User: A methionine sits in a loop of this target, between a proline and a glutamate. How does a binder meet it? The target is a ferredoxin from Pusillimonas: MAFVVTESCIACKYTDCVSVCPMECFFEGPNFMVINPDECIDCSICVGQCPVGAIVEASEIAPDQAHFVQLNRDLSHDPRWKRITQAKPPLPEHEVWAAAKNKLHLLKQQIET

The starting design is a 70-residue minibinder: RRALFRFFEEIFERFLNKASRKKEVDVEELRRLFEAFLEELRRNEGLSDEEMIAKFVAFLRDLPRRYIRQ

Here is the predicted structure of the unmutated complex.
Amino acid sequence: MAFVVTESCIACKYTDCVSVCPMECFFEGPNFMVINPDECIDCSICVGQCPVGAIVEASEIAPDQAHFVQLNRDLSHDPRWKRITQAKPPLPEHEVWAAAKNKLHLLKQQIET
Amino acid sequence: RRALFRFFEEIFERFLNKASRKKEVDVEELRRLFEAFLEELRRNEGLSDEEMIAKFVAFLRDLPRRYIRQ
């Protein structure tokens, strides 16, 4: 089972996990990141790097987060979402959103014009 | 230390399995490079677990640039 980026990442996008992925299988959108489950080798190295614990093994995902499994797969294949291999600063409002719940409505799939 | 090296061996085999499906790669050359990498880690007994993990990640990330893009 692959690892999955879950709700805690939304609007924070810490990216510490990106620099330790040996497969470089993270993809970024405007305020979220996802893992391509077909490239993931289940090494778990990224889990300890996320300050808000957003990354979990798919087999251990809480029921209220289960929709992130398919969301990670779908967005990792979205042509608007690009591979990210180097860590970046978190989003400016990350401290506001780090402990927030029910953030799915904030997810941006593309930059709005 | 021995548990960490077994972890690296497991992850390397998964890496090879993924890499060999995408492109024709010289699996035996990659294995030789990995064994040399492990031997270098063994000789450097002052490294922390975190330092060894970082070196292993860097080793794996560098392989596609050297041996898949040639």
């Amino acid at each position: 089972m692959a690892f999955v980026v879950t709700e805690s990442c939304i609007a924070c996008k810490y990216t510490d996990c990106v620099s330790v992925c040996p497969m470089e299988c993270f993809f970024e959108g405007p305020n979220f990141m996802v893992i391509n489950p077909d490239e993931c080798i289940d090494c778990s190295i990224c889990v300890g790097q996320c300050p808000v614990g957003a990354i979990v093994e798919a087999s251990e995902i809480a029921p209220d987060q289960a929709h992130f499994v398919q969301l990670n797969r779908d967005l990792s294949h979205d042509p608007r979402w690009k591979r990210i291999t180097q860590a970046k600063p978190p989003l400016p409002e990350h401290e506001v959103w780090a402990a927030a719940k029910n953030k799915l409505h904030l997810l941006k799939q593309q930059i709005e014009t | 230390r021995r548990a960490l090296f077994r972890f690296f061996e497991e992850i390397f085999e998964r890496f090879l399995n993924k890499a060999s499906r995408k492109k024709e790669v010289d699996v035996e050359e990659l294995r030789r490079l990995f064994e040399a990498f492990l031997e270098e880690l063994r000789r450097n007994e002052g490294l922390s677990d975190e330092e060894m993990i970082a070196k292993f990640v860097a080793f794996l990330r560098d392989l596609p640039r050297r041996y898949i893009r040639q």

Reply: That methionine, the target's Met23, touches Phe15 and Lys18 on the binder's first helix, which also reaches the target's Asp38, Ile41, Asp42, Cys43 and Ile45. The binder's third helix lies against target residues including Val20, Pro22 and Glu24. All structures and binding effects here are model predictions, not experimental findings.

User: Each candidate puts substitutions into the best binder so far, the reference. What does Ile53Phe do?

Reply: It ranks lower, so the starting design remains the reference. Both side chains rest on the target's Ile45 from the third helix. Elsewhere, binder Arg65 gains a salt bridge to target Glu24, while binder Phe7 loses target Cys43. The larger ring may shift the neighboring packing.

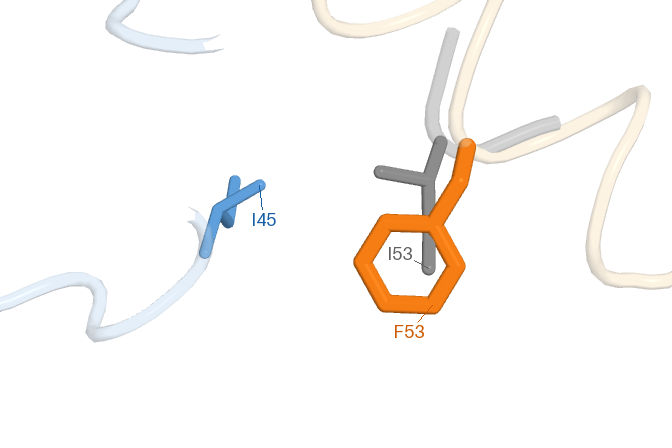
Ile53Phe beside target Ile45, with the old side chain gray, the new one orange and target residues blue. Throughout, dashed lines are the polar contacts of just the one model drawn; the discussion ignores those that don't recur across predictions.

User: What about Arg14Lys + Arg21Leu?

Reply: The pair is predicted to be tolerated, without displacing the reference. On the first helix, Lys14 keeps arginine's contact with target Ile41 and its hydrogen bond to the target's Asp42 backbone, but drops the bond to the Ile41 backbone. Binder position 21 makes no lasting contact either way. Nearby, binder Ile11 gains target Ile45, while binder Phe7 and Ile53 lose Cys43 and Ile45 respectively.

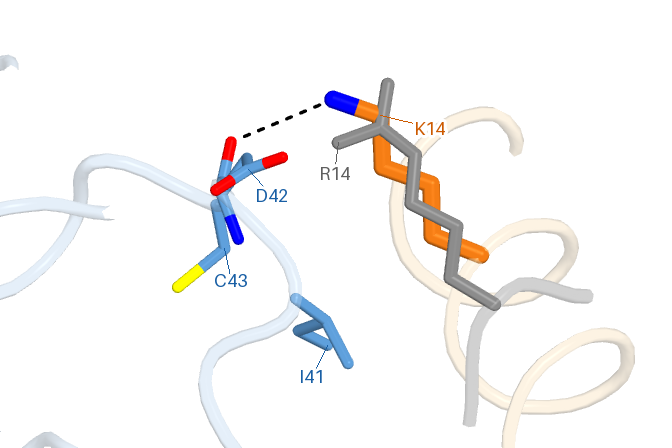
Arg14Lys with target Ile41, Asp42 and Cys43.

User: And Glu50Trp?

Reply: This ranks higher and becomes the reference. The glutamate, on the third helix, had no stable contact with the target, whereas tryptophan lies against its Val20 and Gln49. The broad ring probably helps by covering exposed nonpolar surface.

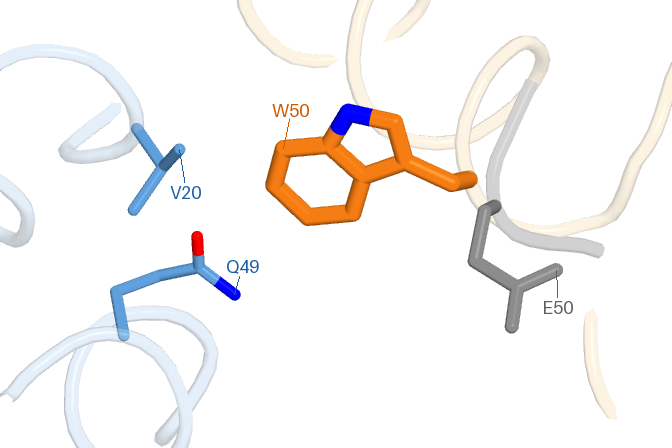
Glu50Trp with target Val20 and Gln49.

User: How does Phe15His fare?

Reply: It is predicted to be severely damaging and is dropped. Phenylalanine sits against the target's Met23, but with histidine the binder cannot be placed reliably, so the new contacts are unknown. A smaller, more polar ring is plausibly a poor partner for methionine.

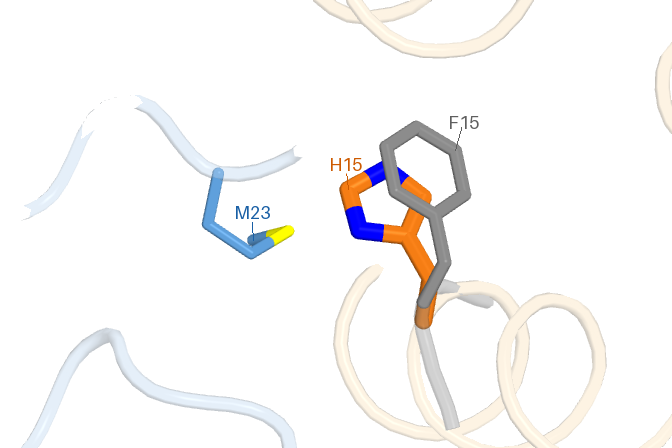
Phe15His near target Met23, with the variant overlaid on the earlier design's pose.

User: What happens with Pro64Val?

Reply: It ranks far higher and is carried forward with Trp50. The proline made no consistent target contact; valine touches the target's Met23. Binder Arg69, in the terminal loop, now hydrogen-bonds to the Met23 backbone and forms a salt bridge with target Glu39, though it also nears the positively charged target Arg83. Proline disrupts helices, so its removal may help position this end of the binder as well as adding nonpolar contact.

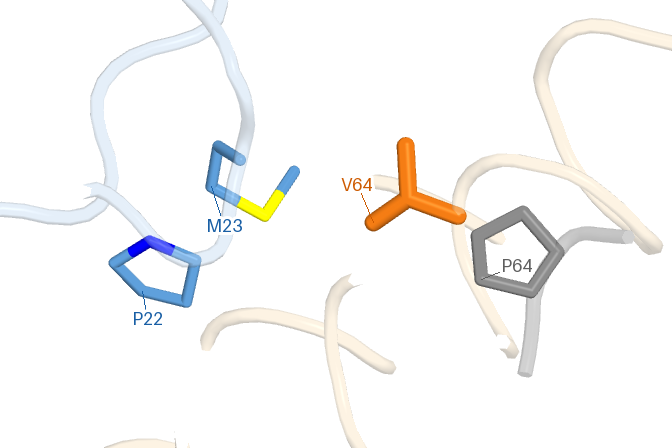
Pro64Val with target Pro22 and Met23.

User: What is the effect of Val57Asn?

Reply: The prediction is heavily damaging, so Val57 stays. From the third helix, valine nestles against the target's Val20 and Pro22. Asparagine still touches Val20 and hydrogen-bonds to its backbone, but loses Pro22. That bond apparently cannot repay the cost of placing a polar amide in a hydrophobic patch.

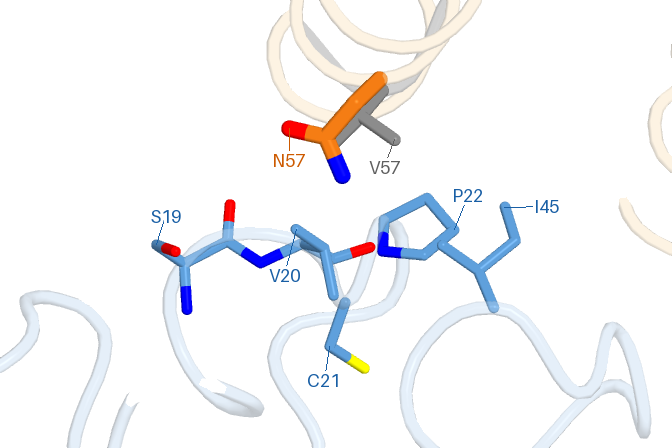
Val57Asn with target Val20, Pro22 and their neighbors.

User: How about Arg61His + Val64Ala?

Reply: Together they rank much lower, and neither is kept. Arg61, on the third helix, hydrogen-bonds to the target backbone at Val18, Cys21 and Thr85 and forms a salt bridge with Glu24. Histidine keeps the Cys21 bond and hydrogen-bonds to Glu24, but loses Val18 and Thr85. Ala64 gives up target Met23 and only grazes Pro22, while binder Arg69 trades target Glu39 for Glu24. Either shorter side chain could be responsible.

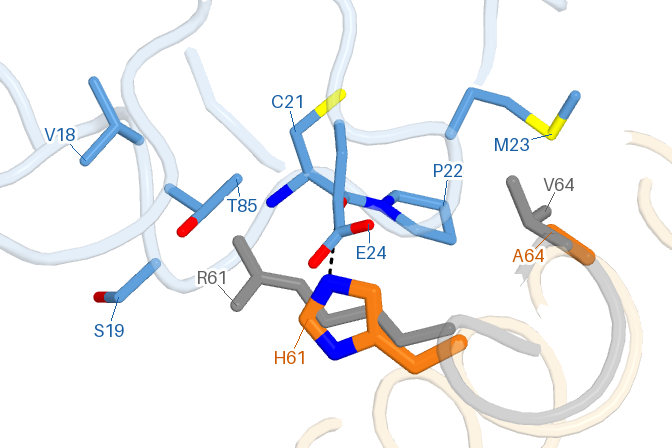
Arg61His + Val64Ala with target Val18, Cys21, Pro22, Met23, Glu24 and Thr85.

User: And Arg61Lys alone?

Reply: It ranks about level, leaving the reference unchanged. Lysine still lies along the target's Pro22 and Glu24, but exchanges arginine's backbone bonds and salt bridge for a hydrogen bond to the target's Ser19 backbone. Arginine's exact network therefore seems dispensable when a long, positive side chain remains.

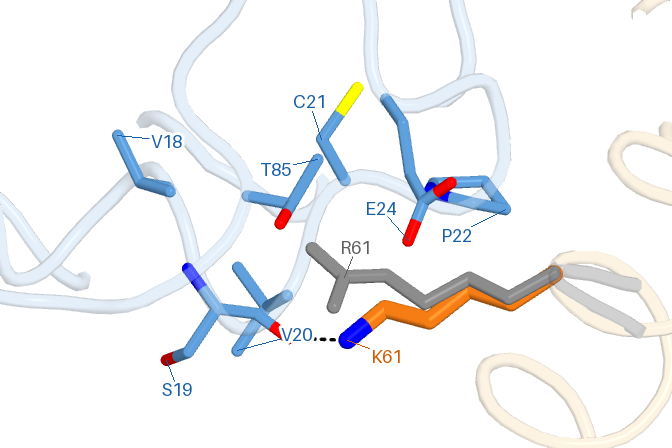
Arg61Lys with target Val18, Ser19, Cys21, Pro22, Glu24 and Thr85.

User: What does Arg65His + Ile68Val do?

Reply: Both together are predicted to be tolerated, and the reference stands. Near the end of the third helix, His65 replaces arginine's salt bridge to target Glu24 with a hydrogen bond. Ile68 only brushed target Met23, and valine makes no lasting contact. Little appears to depend on either lost interaction.

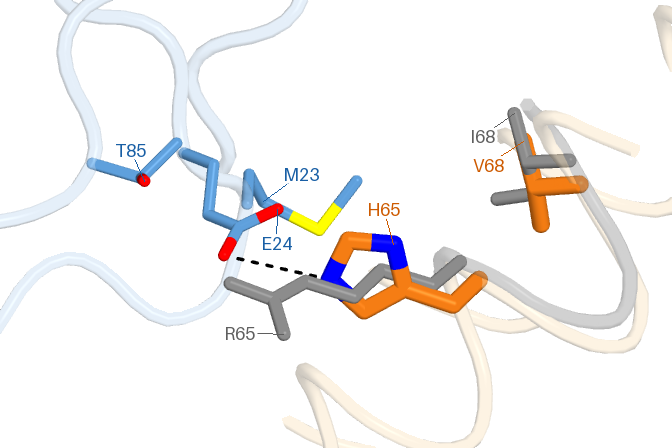
Arg65His + Ile68Val with target Met23, Glu24 and Thr85.

User: What about Arg69Met?

Reply: That candidate ranks far lower, so the arginine is retained. Methionine still touches the target's Arg83 and removes the like-charge pairing, but loses the salt bridge to target Glu39 and the hydrogen bond to the Met23 backbone. Those polar links evidently outweigh any repulsion.

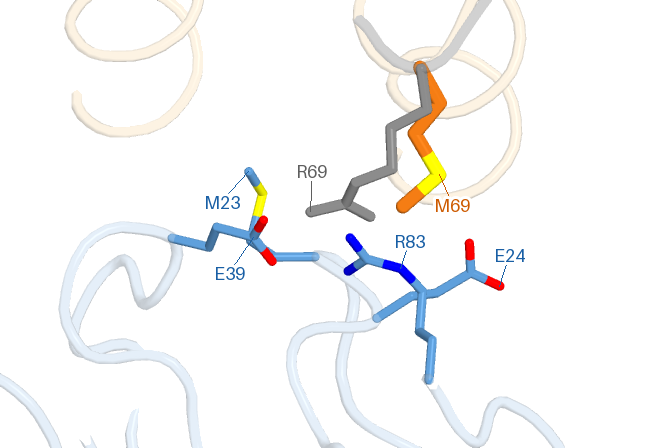
Arg69Met with target Met23, Glu24, Glu39 and Arg83.

User: How does Leu60Met compare?

Reply: Its rank is essentially unchanged, and Leu60 stays. Both side chains reach from the third helix to the target's Pro22, whose ring seems content with either nonpolar partner.

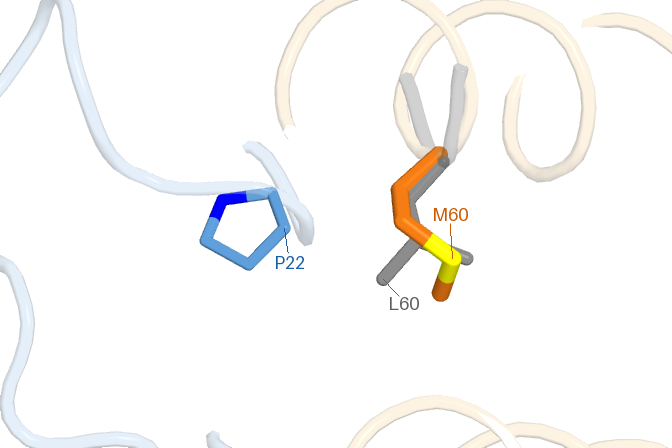
Leu60Met beside target Pro22.

User: And Phe7Ile + Val57Ile?

Reply: The combination is predicted to be tolerated, though it is not adopted. On the first helix, Ile7 loses phenylalanine's contact with target Ile45. Ile57 holds target Val20 but not Pro22, and binder Ile11 and Ile53 lose target Ile41 and Ile45 respectively. The contacts do not explain why these losses cost so little. Since Asn57 also lost Pro22, its polarity looks the likelier problem.

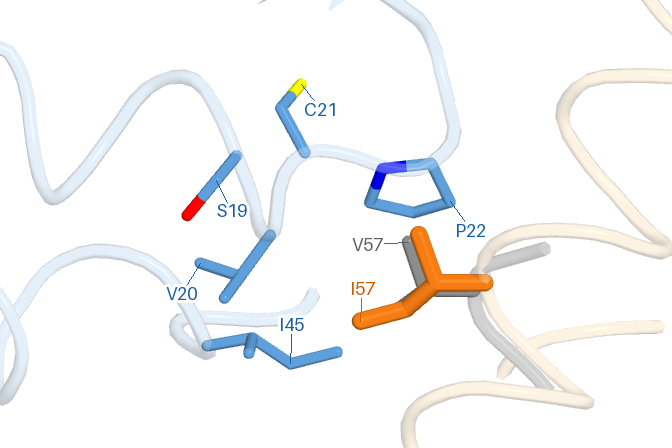
Val57Ile with target Val20, Pro22 and Ile45.

User: What comes of Arg61Leu + Arg69Ile?

Reply: The predicted result is strongly damaging, and both arginines stay. Leu61 still touches the target's Pro22 and Glu24 but forms no hydrogen bonds or salt bridge, and Ile69 has no stable target contact. Replacing Arg69 alone was already very costly, so the share due to Leu61 is unknown.

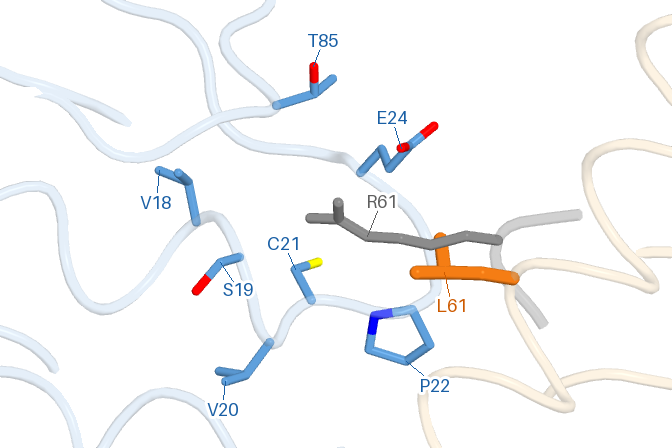
Arg61Leu with target Val18, Cys21, Pro22, Glu24 and Thr85.

User: What about Phe7Leu + Val57Ala?

Reply: This ranks much lower and is set aside. Leu7 loses target Ile45, and Ala57 only skims the target's Val20, Pro22 and Ile45. Binder Arg61 also exchanges its bonds to the target backbone at Val18 and Thr85 for one at Ser19. Because the candidate with Ile7 lost the same Ile45 contact harmlessly, a gap left by alanine is the likelier cause, though it is not isolated.

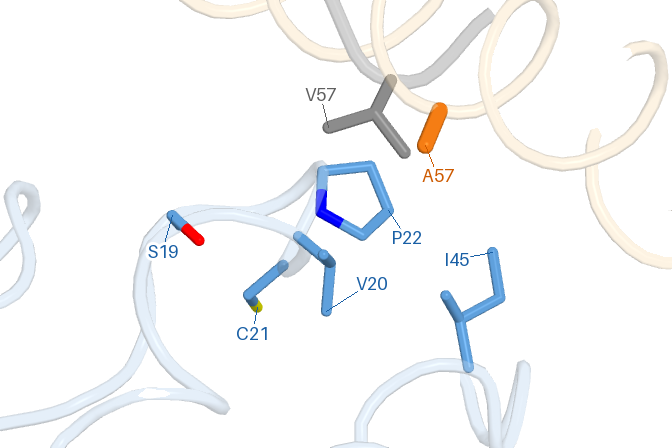
Val57Ala with target Val20, Pro22 and Ile45.

User: And Phe7Tyr by itself?

Reply: Tyrosine is predicted to be tolerated, with no change of reference. It gives up the contact with target Ile45 and hydrogen-bonds to the target's Cys43 backbone, apparently an even exchange.

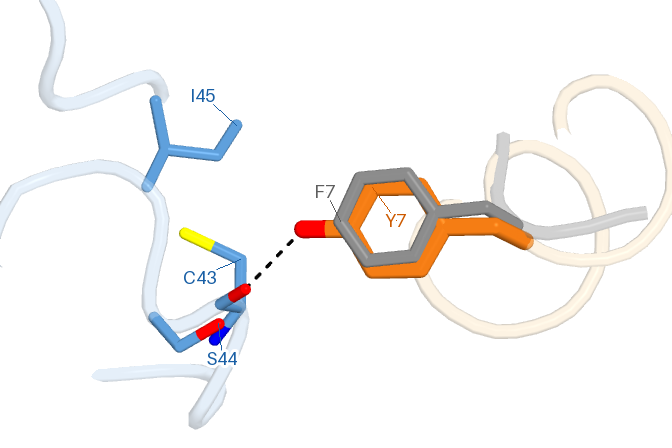
Phe7Tyr with target Cys43, Ser44 and Ile45.

User: How does Phe8Leu + Ala54Met fare?

Reply: The pair is predicted to be advantageous and becomes the reference. Position 8, on the first helix, has no persistent target contact before or after. On the third helix, Met54 reaches the target's Val20, which alanine did not. That added packing is the likelier source of the gain, but neither substitution appears alone.

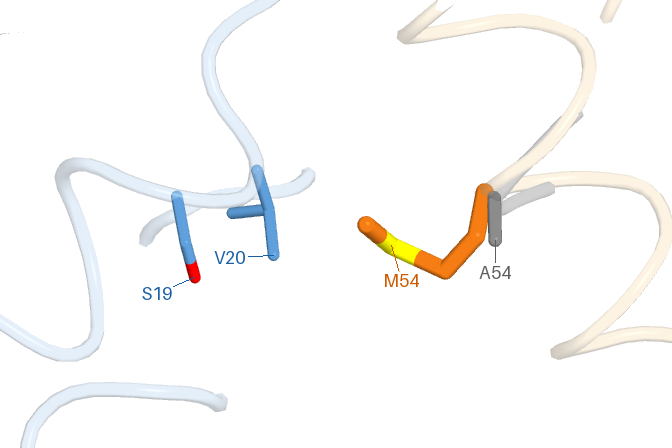
Ala54Met with target Ser19 and Val20.

User: Which design is best overall?

Reply: The one carrying Phe8Leu + Glu50Trp + Ala54Met + Pro64Val, which ranks far higher than the start and has a confidently predicted interface: RRALFRFLEEIFERFLNKASRKKEVDVEELRRLFEAFLEELRRNEGLSDWEMIMKFVAFLRDLVRRYIRQ

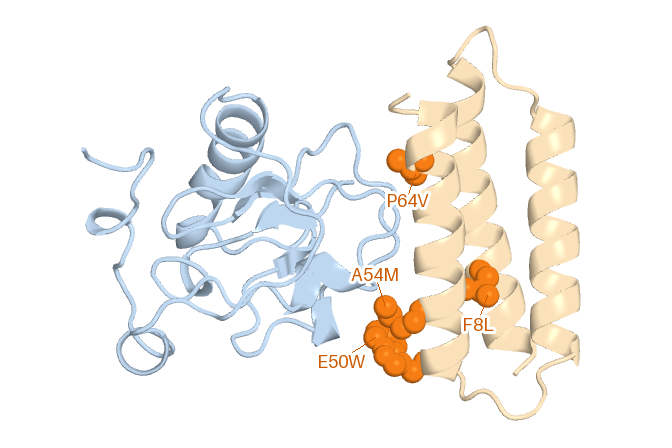
The final complex, with the target pale blue, the binder pale orange and the side chains that differ from the start as orange spheres.

User: So what does this target want from a binder?

Reply: The predictions favor nonpolar cover over the target's Val20, Pro22 and Met23. On the binder, that means a large ring at 50, probably a long hydrophobic side chain at 54, valine or isoleucine at 57, and leucine or methionine at 60. Phe15 and Val64 supply the cover for Met23.

Around that patch, they favor polar links: Arg69 reaching the target's Glu39 and Met23 backbone, arginine or lysine at binder position 61 beside target Glu24, and Arg14 bonding to the target backbone at Ile41 and Asp42, where lysine also appears acceptable. Binder positions 7, 65 and 68 seem more forgiving.

They disfavor histidine at binder position 15, phenylalanine at 53, asparagine and probably alanine at 57, proline at 64, and a nonpolar replacement for Arg69.